Student: An isoleucine on a strand of the target sits amid the binder's greasy side chains. What holds the two proteins together around it? The target is the ribosome assembly RNA-binding protein YhbY from a Marinimicrobia bacterium.

Target: MKITSKQRQYLRGLAHSLNPYIIIGKNGLNESSIKSIDKSLKNHELIKVKVQIGDKKQLAPLIEKETNSFVVGIIGKIIILYRFSPDKGDDSIKIP

Starting minibinder, 67 residues: SYIYQIKATFGNIKVFFNEPAGDKTKAEVEAEAKEYLAELQKEDPDYLPPDLEPKIEIDLKDDDDDQ

Folding the sequences together gives this model.
Amino acid sequence: MKITSKQRQYLRGLAHSLNPYIIIGKNGLNESSIKSIDKSLKNHELIKVKVQIGDKKQLAPLIEKETNSFVVGIIGKIIILYRFSPDKGDDSIKIP
Amino acid sequence: SYIYQIKATFGNIKVFFNEPAGDKTKAEVEAEAKEYLAELQKEDPDYLPPDLEPKIEIDLKDDDDDQ
């Protein structure tokens, strides 16, 4: 599945009011944190992950690969992730 | 090599970090984790309120876990 630039911009806008519920501290990208991100994406489709320490540019593509998701924005210490969840049904985010 | 994987839960917020094990005991790692978490609470008190006590889970893992 591929996300267009227009869709990424739309999703970044939707993410503005969200708060991160997952924080990755020093060396914190591991099996447990990946499972937590995966579960959050299944439930919410669009989430923010806060990275306290580390190179977001290195971490973002690793998270994409491990969770099969899309990074739609990186703002300060926050990585914005999107993944369609078929479990959401009518509550799924409608992207243009 | 071995690492301690730490998961701290503040209500619905989860914080994940690791410490190299070295010679450290689980109790030593827990004390260090509490100090680190307190610094995070100090930096962002509206998001991680300082009066909220985290539930800390610590696991010792082999860093090369493909075997």
């Amino acid at each position: 599945m591929k996300i267009t630039s227009k869709q990424r911009q739309y999703l970044r806008g939707l993410a503005h009011s969200l708060n991160p519920y997952i924080i990755i501290g020093k060396n914190g990208l591991n099996e447990s944190s990946i499972k937590s991100i995966d579960k959050s994406l299944k439930n919410h489709e669009l989430i923010k992950v806060k990275v306290q320490i580390g190179d977001k540019k290195q971490l973002a593509p690793l998270i994409e690969k491990e969770t099969n998701s899309f990074v739609v924005g990186i703002i300060g210490k926050i990585i914005i992730l999107y993944r369609f969840s078929p479990d959401k049904g009518d509550d799924s985010i409608k992207i243009p | 090599s071995y690492i301690y994987q730490i998961k701290a839960t503040f209500g619905n917020i989860k914080v994940f970090f690791n410490e190299p094990a070295g010679d450290k005991t689980k109790a030593e790692v827990e004390a260090e984790a509490k100090e680190y978490l307190a610094e995070l609470q100090k930096e962002d008190p509206d998001y991680l309120p300082p009066d909220l006590e985290p539930k800390i889970e610590i696991d010792l893992k082999d860093d090369d876990d493909d075997q």

Tutor: That is target Ile23. The binder's second strand pairs alongside it, making backbone hydrogen bonds to target Tyr21, Ile23, Gly25 and Lys26, while a binder helix and loop add contacts nearby. Every structure and outcome here is computed, so the rankings reflect predicted interfaces and no measured affinity.

Student: The first step is I13V+K14I+L52M. Binder Ile13 touches target Tyr21 and Ile23, Lys14 pairs with their backbone, and Leu52 has no steady contact. What happens?

Tutor: Predicted affinity is higher, and this becomes the parent sequence for further swaps. Val13 touches just Ile23, Ile14 keeps the pairing, and Met52 stays off the target. These contacts don't explain the gain.

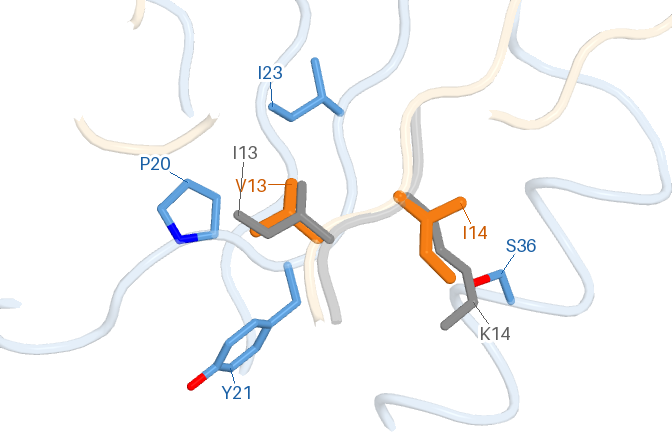
K14I and I13V beside target Tyr21 and Ile23, with old side chains gray, new ones orange and target residues blue. Throughout, dashed lines are the polar contacts of just the one model drawn; the text follows the consensus of the predictions, so the two can differ.

Student: What about F16Q+F17M+E19Q? Binder Phe16 nestles among target Ile22, Ile24, Gly28, Ser32, Ser33 and Ser36. Phe17 lies on target Gly25 and Lys26, and Glu19 forms a salt bridge with that lysine.

Tutor: It comes out far behind in the prediction, with no reliable placement on the target. Removing aromatic packing and a charge pair together probably costs too much.

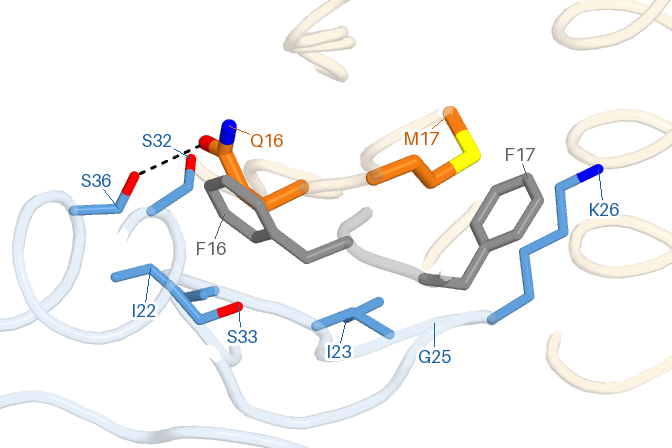
F16Q and F17M near target Ile22, Gly25, Lys26 and Ser33.

Student: And V13L+L48E? Both old residues rest against target Ile23, one from the strand and one from a loop.

Tutor: That is far inferior by the score. No convincing complex emerges. A carboxylate may suit the greasy isoleucine poorly, or leucine may fit the strand less well than valine.

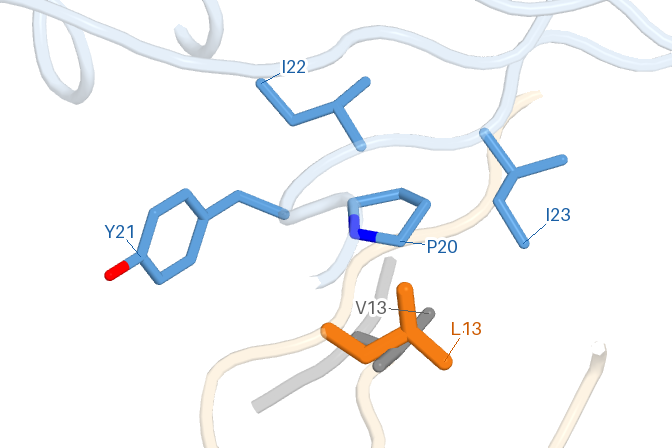
V13L beside target Tyr21, Ile22 and Ile23.

Student: In the binder's helix, Leu40 leans on target Gln52. How does L40E fare?

Tutor: Predicted affinity is lower. Glu40 still touches Gln52 and adds a hydrogen bond, but binder Gln5 and Tyr36 lose their packing against target Asn30 and Lys26, respectively. The new bond may not repay the cost of stripping water from a charge.

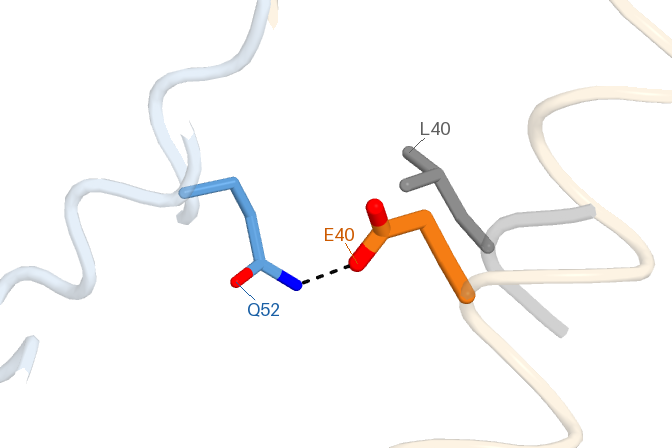
L40E next to target Gln52.

Student: Take F16Y+K24R+Y47W. Binder Phe16 sits between the target's strand and helix, Lys24 has no lasting contact, and Tyr47 touches target Asn19 and Pro20.

Tutor: The prediction puts it far behind, and its position on the target is uncertain. The added hydroxyl or the bulkier tryptophan might not fit, but neither is isolated here.

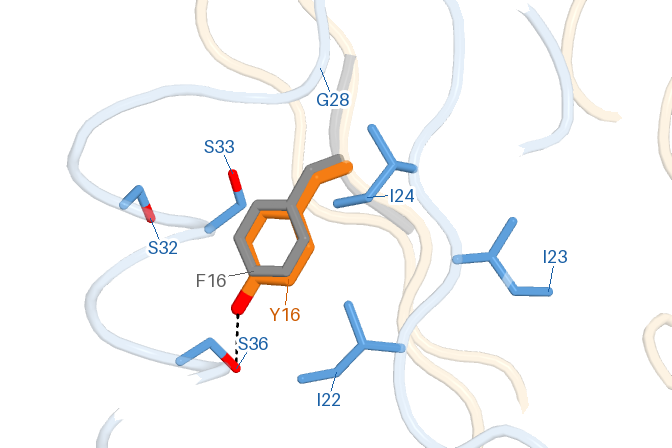
F16Y among target Ile22, Ile24, Gly28, Ser32, Ser33 and Ser36.

Student: What does F16Q do alone, in that same hollow by target Ile22 and Ile24?

Tutor: Predicted affinity is much lower, and no trustworthy binding arrangement remains. Glutamine could offer the same backbone bonds, so the loss likely comes from replacing a nonpolar ring with a flexible polar side chain.

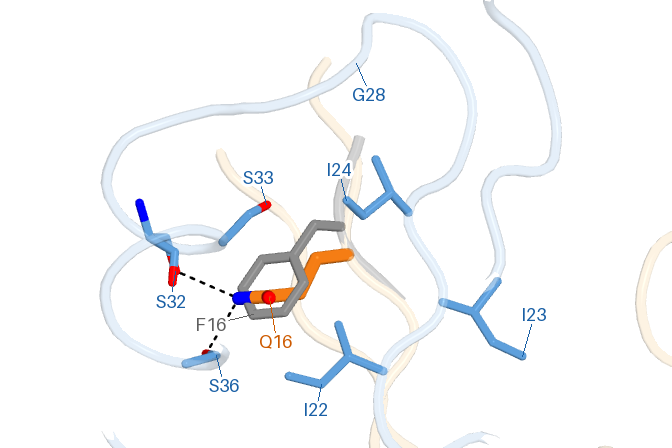
F16Q with target Ile22, Ile24, Ser32, Ser33 and Ser36.

Student: E19W replaces the binder glutamate paired with target Lys26. Where does that land?

Tutor: Behind the parent sequence in the prediction. Trp19 finds no steady partner, and binder Gln5 leaves target Asn30. The salt bridge seems to be given up for nothing in return.

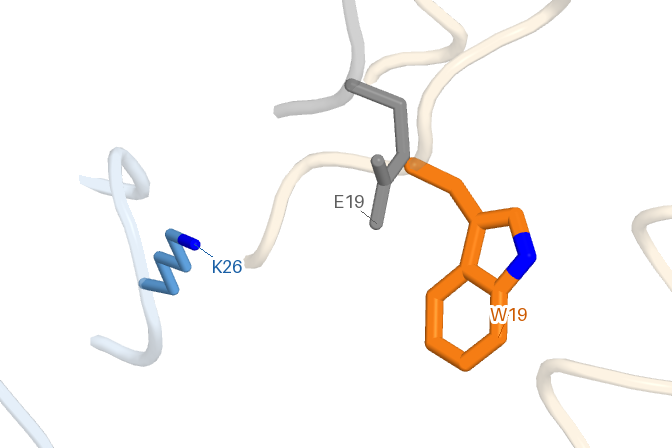
E19W near target Lys26.

Student: How about L40E+E43V+L48V? Binder Leu40 touches target Gln52, Glu43 hydrogen-bonds to it, and Leu48 meets target Ile23.

Tutor: It is inferior by the score. Glu40 only grazes Gln52, and neither valine holds a contact. Binder Tyr47 trades target Asn19 for Ile23 and Gln52, while binder Tyr36 lets go of target Lys26. The valines may be too short to reach.

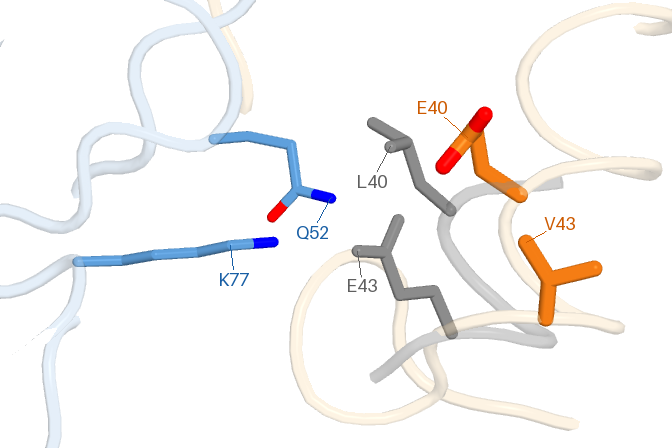
L40E and E43V with target Gln52 and Lys77.

Student: Binder Tyr36 lies against target Lys26 and hydrogen-bonds to its backbone. What follows from Y36F?

Tutor: A much lower predicted affinity. The binder can no longer be placed with confidence. Only the hydroxyl is removed, which suggests its hydrogen bond helps position the helix in this parent sequence.

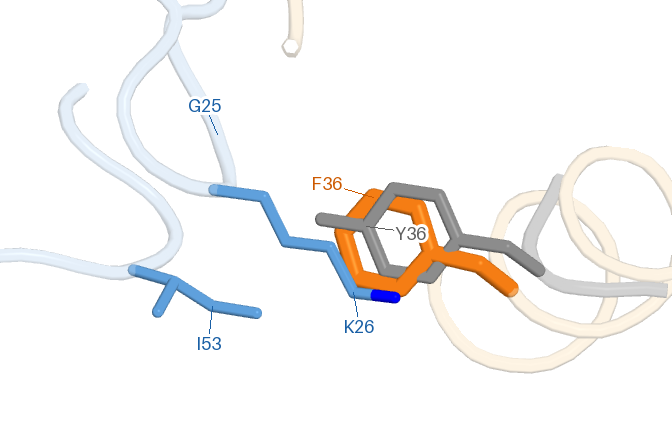
Y36F beside target Gly25, Lys26 and Ile53.

Student: Next is Q5S+V15F+F16A+D44R. Binder Gln5 touches target Asn30, Val15 touches target Ile23, Phe16 fills its hollow, and Asp44 forms a salt bridge with target Lys50.

Tutor: This step is far inferior by the score and gives no dependable complex. Alanine would leave the hollow empty, and arginine would face a like charge, though the blame can't be divided.

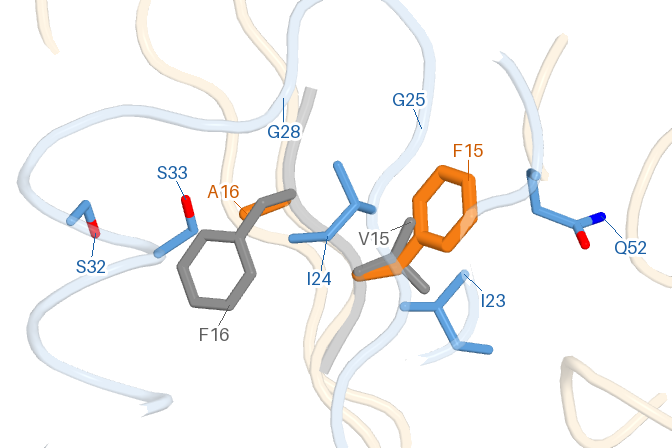
F16A and V15F overlaid on the parent's pose, near target Ile23, Ile24 and Ser33.

Student: And Q5R+K61D? Binder Gln5 rests on target Asn30, while Lys61, in the third strand, just brushes target Glu31.

Tutor: It falls far behind in the prediction, without a clear docking position. Aspartate might repel Glu31, or arginine might fit poorly beside Asn30.

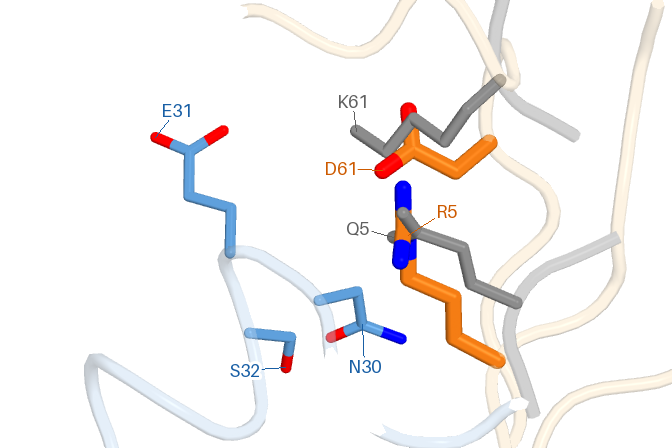
Q5R and K61D near target Asn30, Glu31 and Ser32.

Student: Y47L changes the binder loop residue lying on target Asn19 and Pro20. What is the result?

Tutor: It comes out ahead in the prediction and becomes the parent sequence. Leu47 keeps Pro20 and reaches target Ile23 in place of Asn19. A compact hydrocarbon side chain plausibly suits this nonpolar patch.

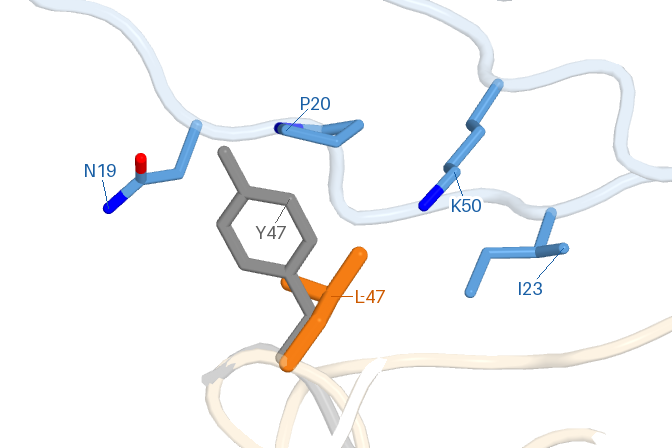
Y47L with target Asn19, Pro20, Ile23 and Lys50.

Student: What of E43Y, where the binder's glutamate hydrogen-bonds to target Gln52?

Tutor: Predicted affinity is far lower. Tyr43 makes no stable contact, and binder Leu47 slips off target Ile23. Valine also loses the bond to Gln52, so glutamate's reach and polar tip probably both matter.

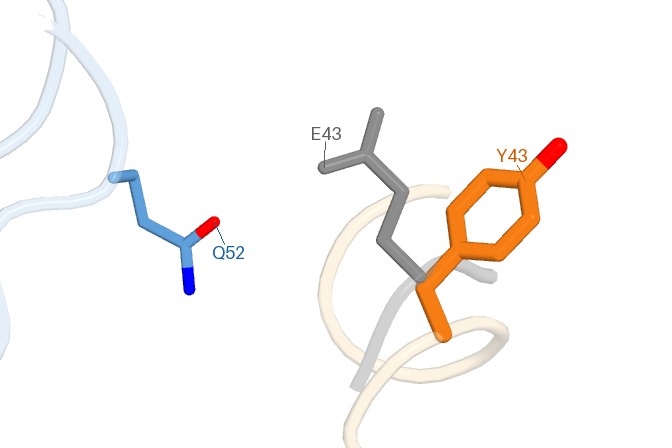
E43Y beside target Gln52.

Student: I3V+Q5E alters the binder's first strand. Ile3 has no steady contact, and Gln5 touches target Asn30. How does it compare?

Tutor: It is superior by the score, so both swaps carry forward. Glu5 still touches Asn30, while binder Leu47 loses target Ile23. The contacts offer no clear reason for the improvement.

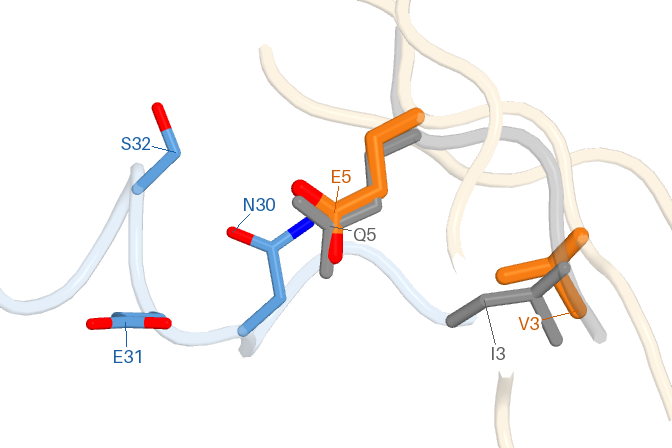
Q5E and I3V near target Asn30, Glu31 and Ser32.

Student: Consider E5Q+I14K+F17W+N18A. Binder Glu5 touches target Asn30, Ile14 pairs with target Tyr21 and Ile23, and Phe17 covers target Gly25 and Lys26. Binder Asn18 pairs with the Lys26 backbone and hydrogen-bonds to target Asn27 and Asn30.

Tutor: Predicted affinity is higher, making this the parent sequence. Gln5 and Lys14, both restored, keep those positions' contacts. Trp17 lies on Gly25, Ala18 retains the backbone pairing and touches Asn27, and binder Phe16 regains target Gly28. Binder Glu19 and Tyr36 lose their links to Lys26, so those appear dispensable here. A broad ring over glycine's exposed backbone may help, but no single swap can take the credit.

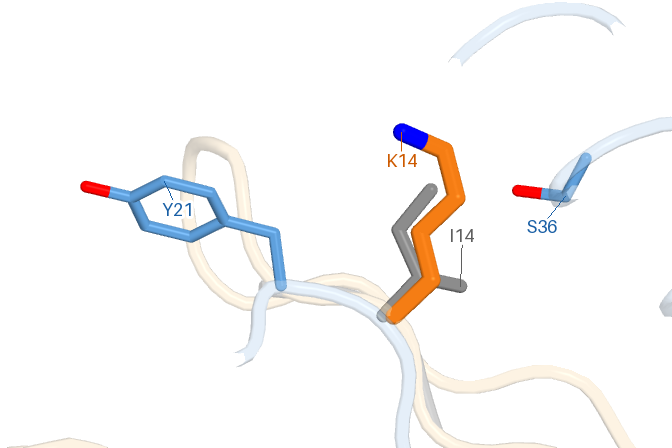
I14K with target Tyr21 and Ser36.

Student: And V15L+F16R+W17D? Binder Val15 touches target Ile23, Phe16 sits against target Ile22, Ile24 and the helix serines, and Trp17 covers target Gly25.

Tutor: It comes out far behind in the prediction. Leu15 keeps Ile23. Arg16 keeps the backbone pairing and bonds to target Ser36, but abandons Ile22, Ile24 and Gly28. Asp17 hydrogen-bonds to target Lys26 and Asn27, while binder Ala18 loses its pairing with Lys26. Extra polar bonds apparently cannot replace the aromatic packing.

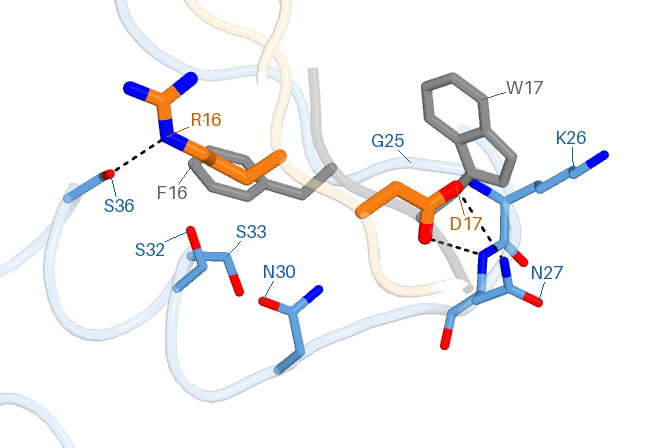
F16R and W17D among target Gly25, Lys26, Asn27, Ser32 and Ser36.

Student: Which design is best overall?

Tutor: The one produced by E5Q+I14K+F17W+N18A. It differs from the start by I3V+I13V+F17W+N18A+Y47L+L52M, is far superior to it by the score, and has a confidently predicted interface.

Final design: SYVYQIKATFGNVKVFWAEPAGDKTKAEVEAEAKEYLAELQKEDPDLLPPDMEPKIEIDLKDDDDDQ

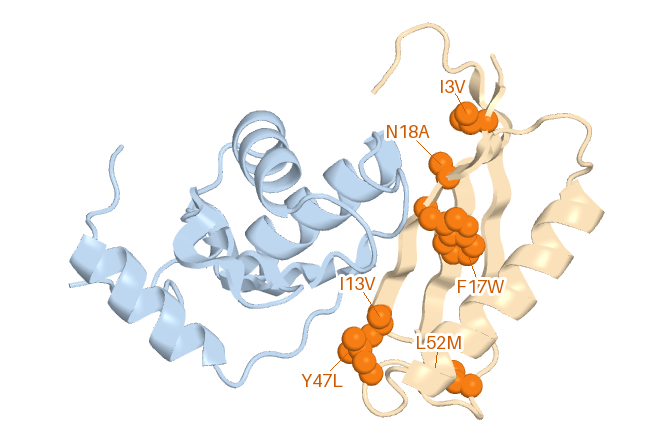
The final complex, with the target pale blue, the binder pale orange and side chains that differ from the start as orange spheres.

Student: So what does this target want from a binder?

Tutor: The predictions favor a strand whose positions 14, 16 and 18 pair with the target's backbone. Position 14 accepts lysine or isoleucine, and 18 asparagine or alanine. At 16 they favor phenylalanine, seated between the target's strand and helix. Every design replacing it falls far behind, although only glutamine is tried alone.

They also favor aliphatic side chains at binder positions 13, 15, 47 and 48 around target Ile23, and an aromatic ring at 17 over target Gly25. At the rim, binder Leu40 and Glu43 meet target Gln52, and binder Asp44 pairs with target Lys50.

The predictions argue against glutamate at 40, tyrosine at 43, and dropping the Tyr36 hydroxyl or Glu19 charge with nothing to compensate. Above all, they disfavor trading nonpolar packing for polar side chains, even when new hydrogen bonds appear.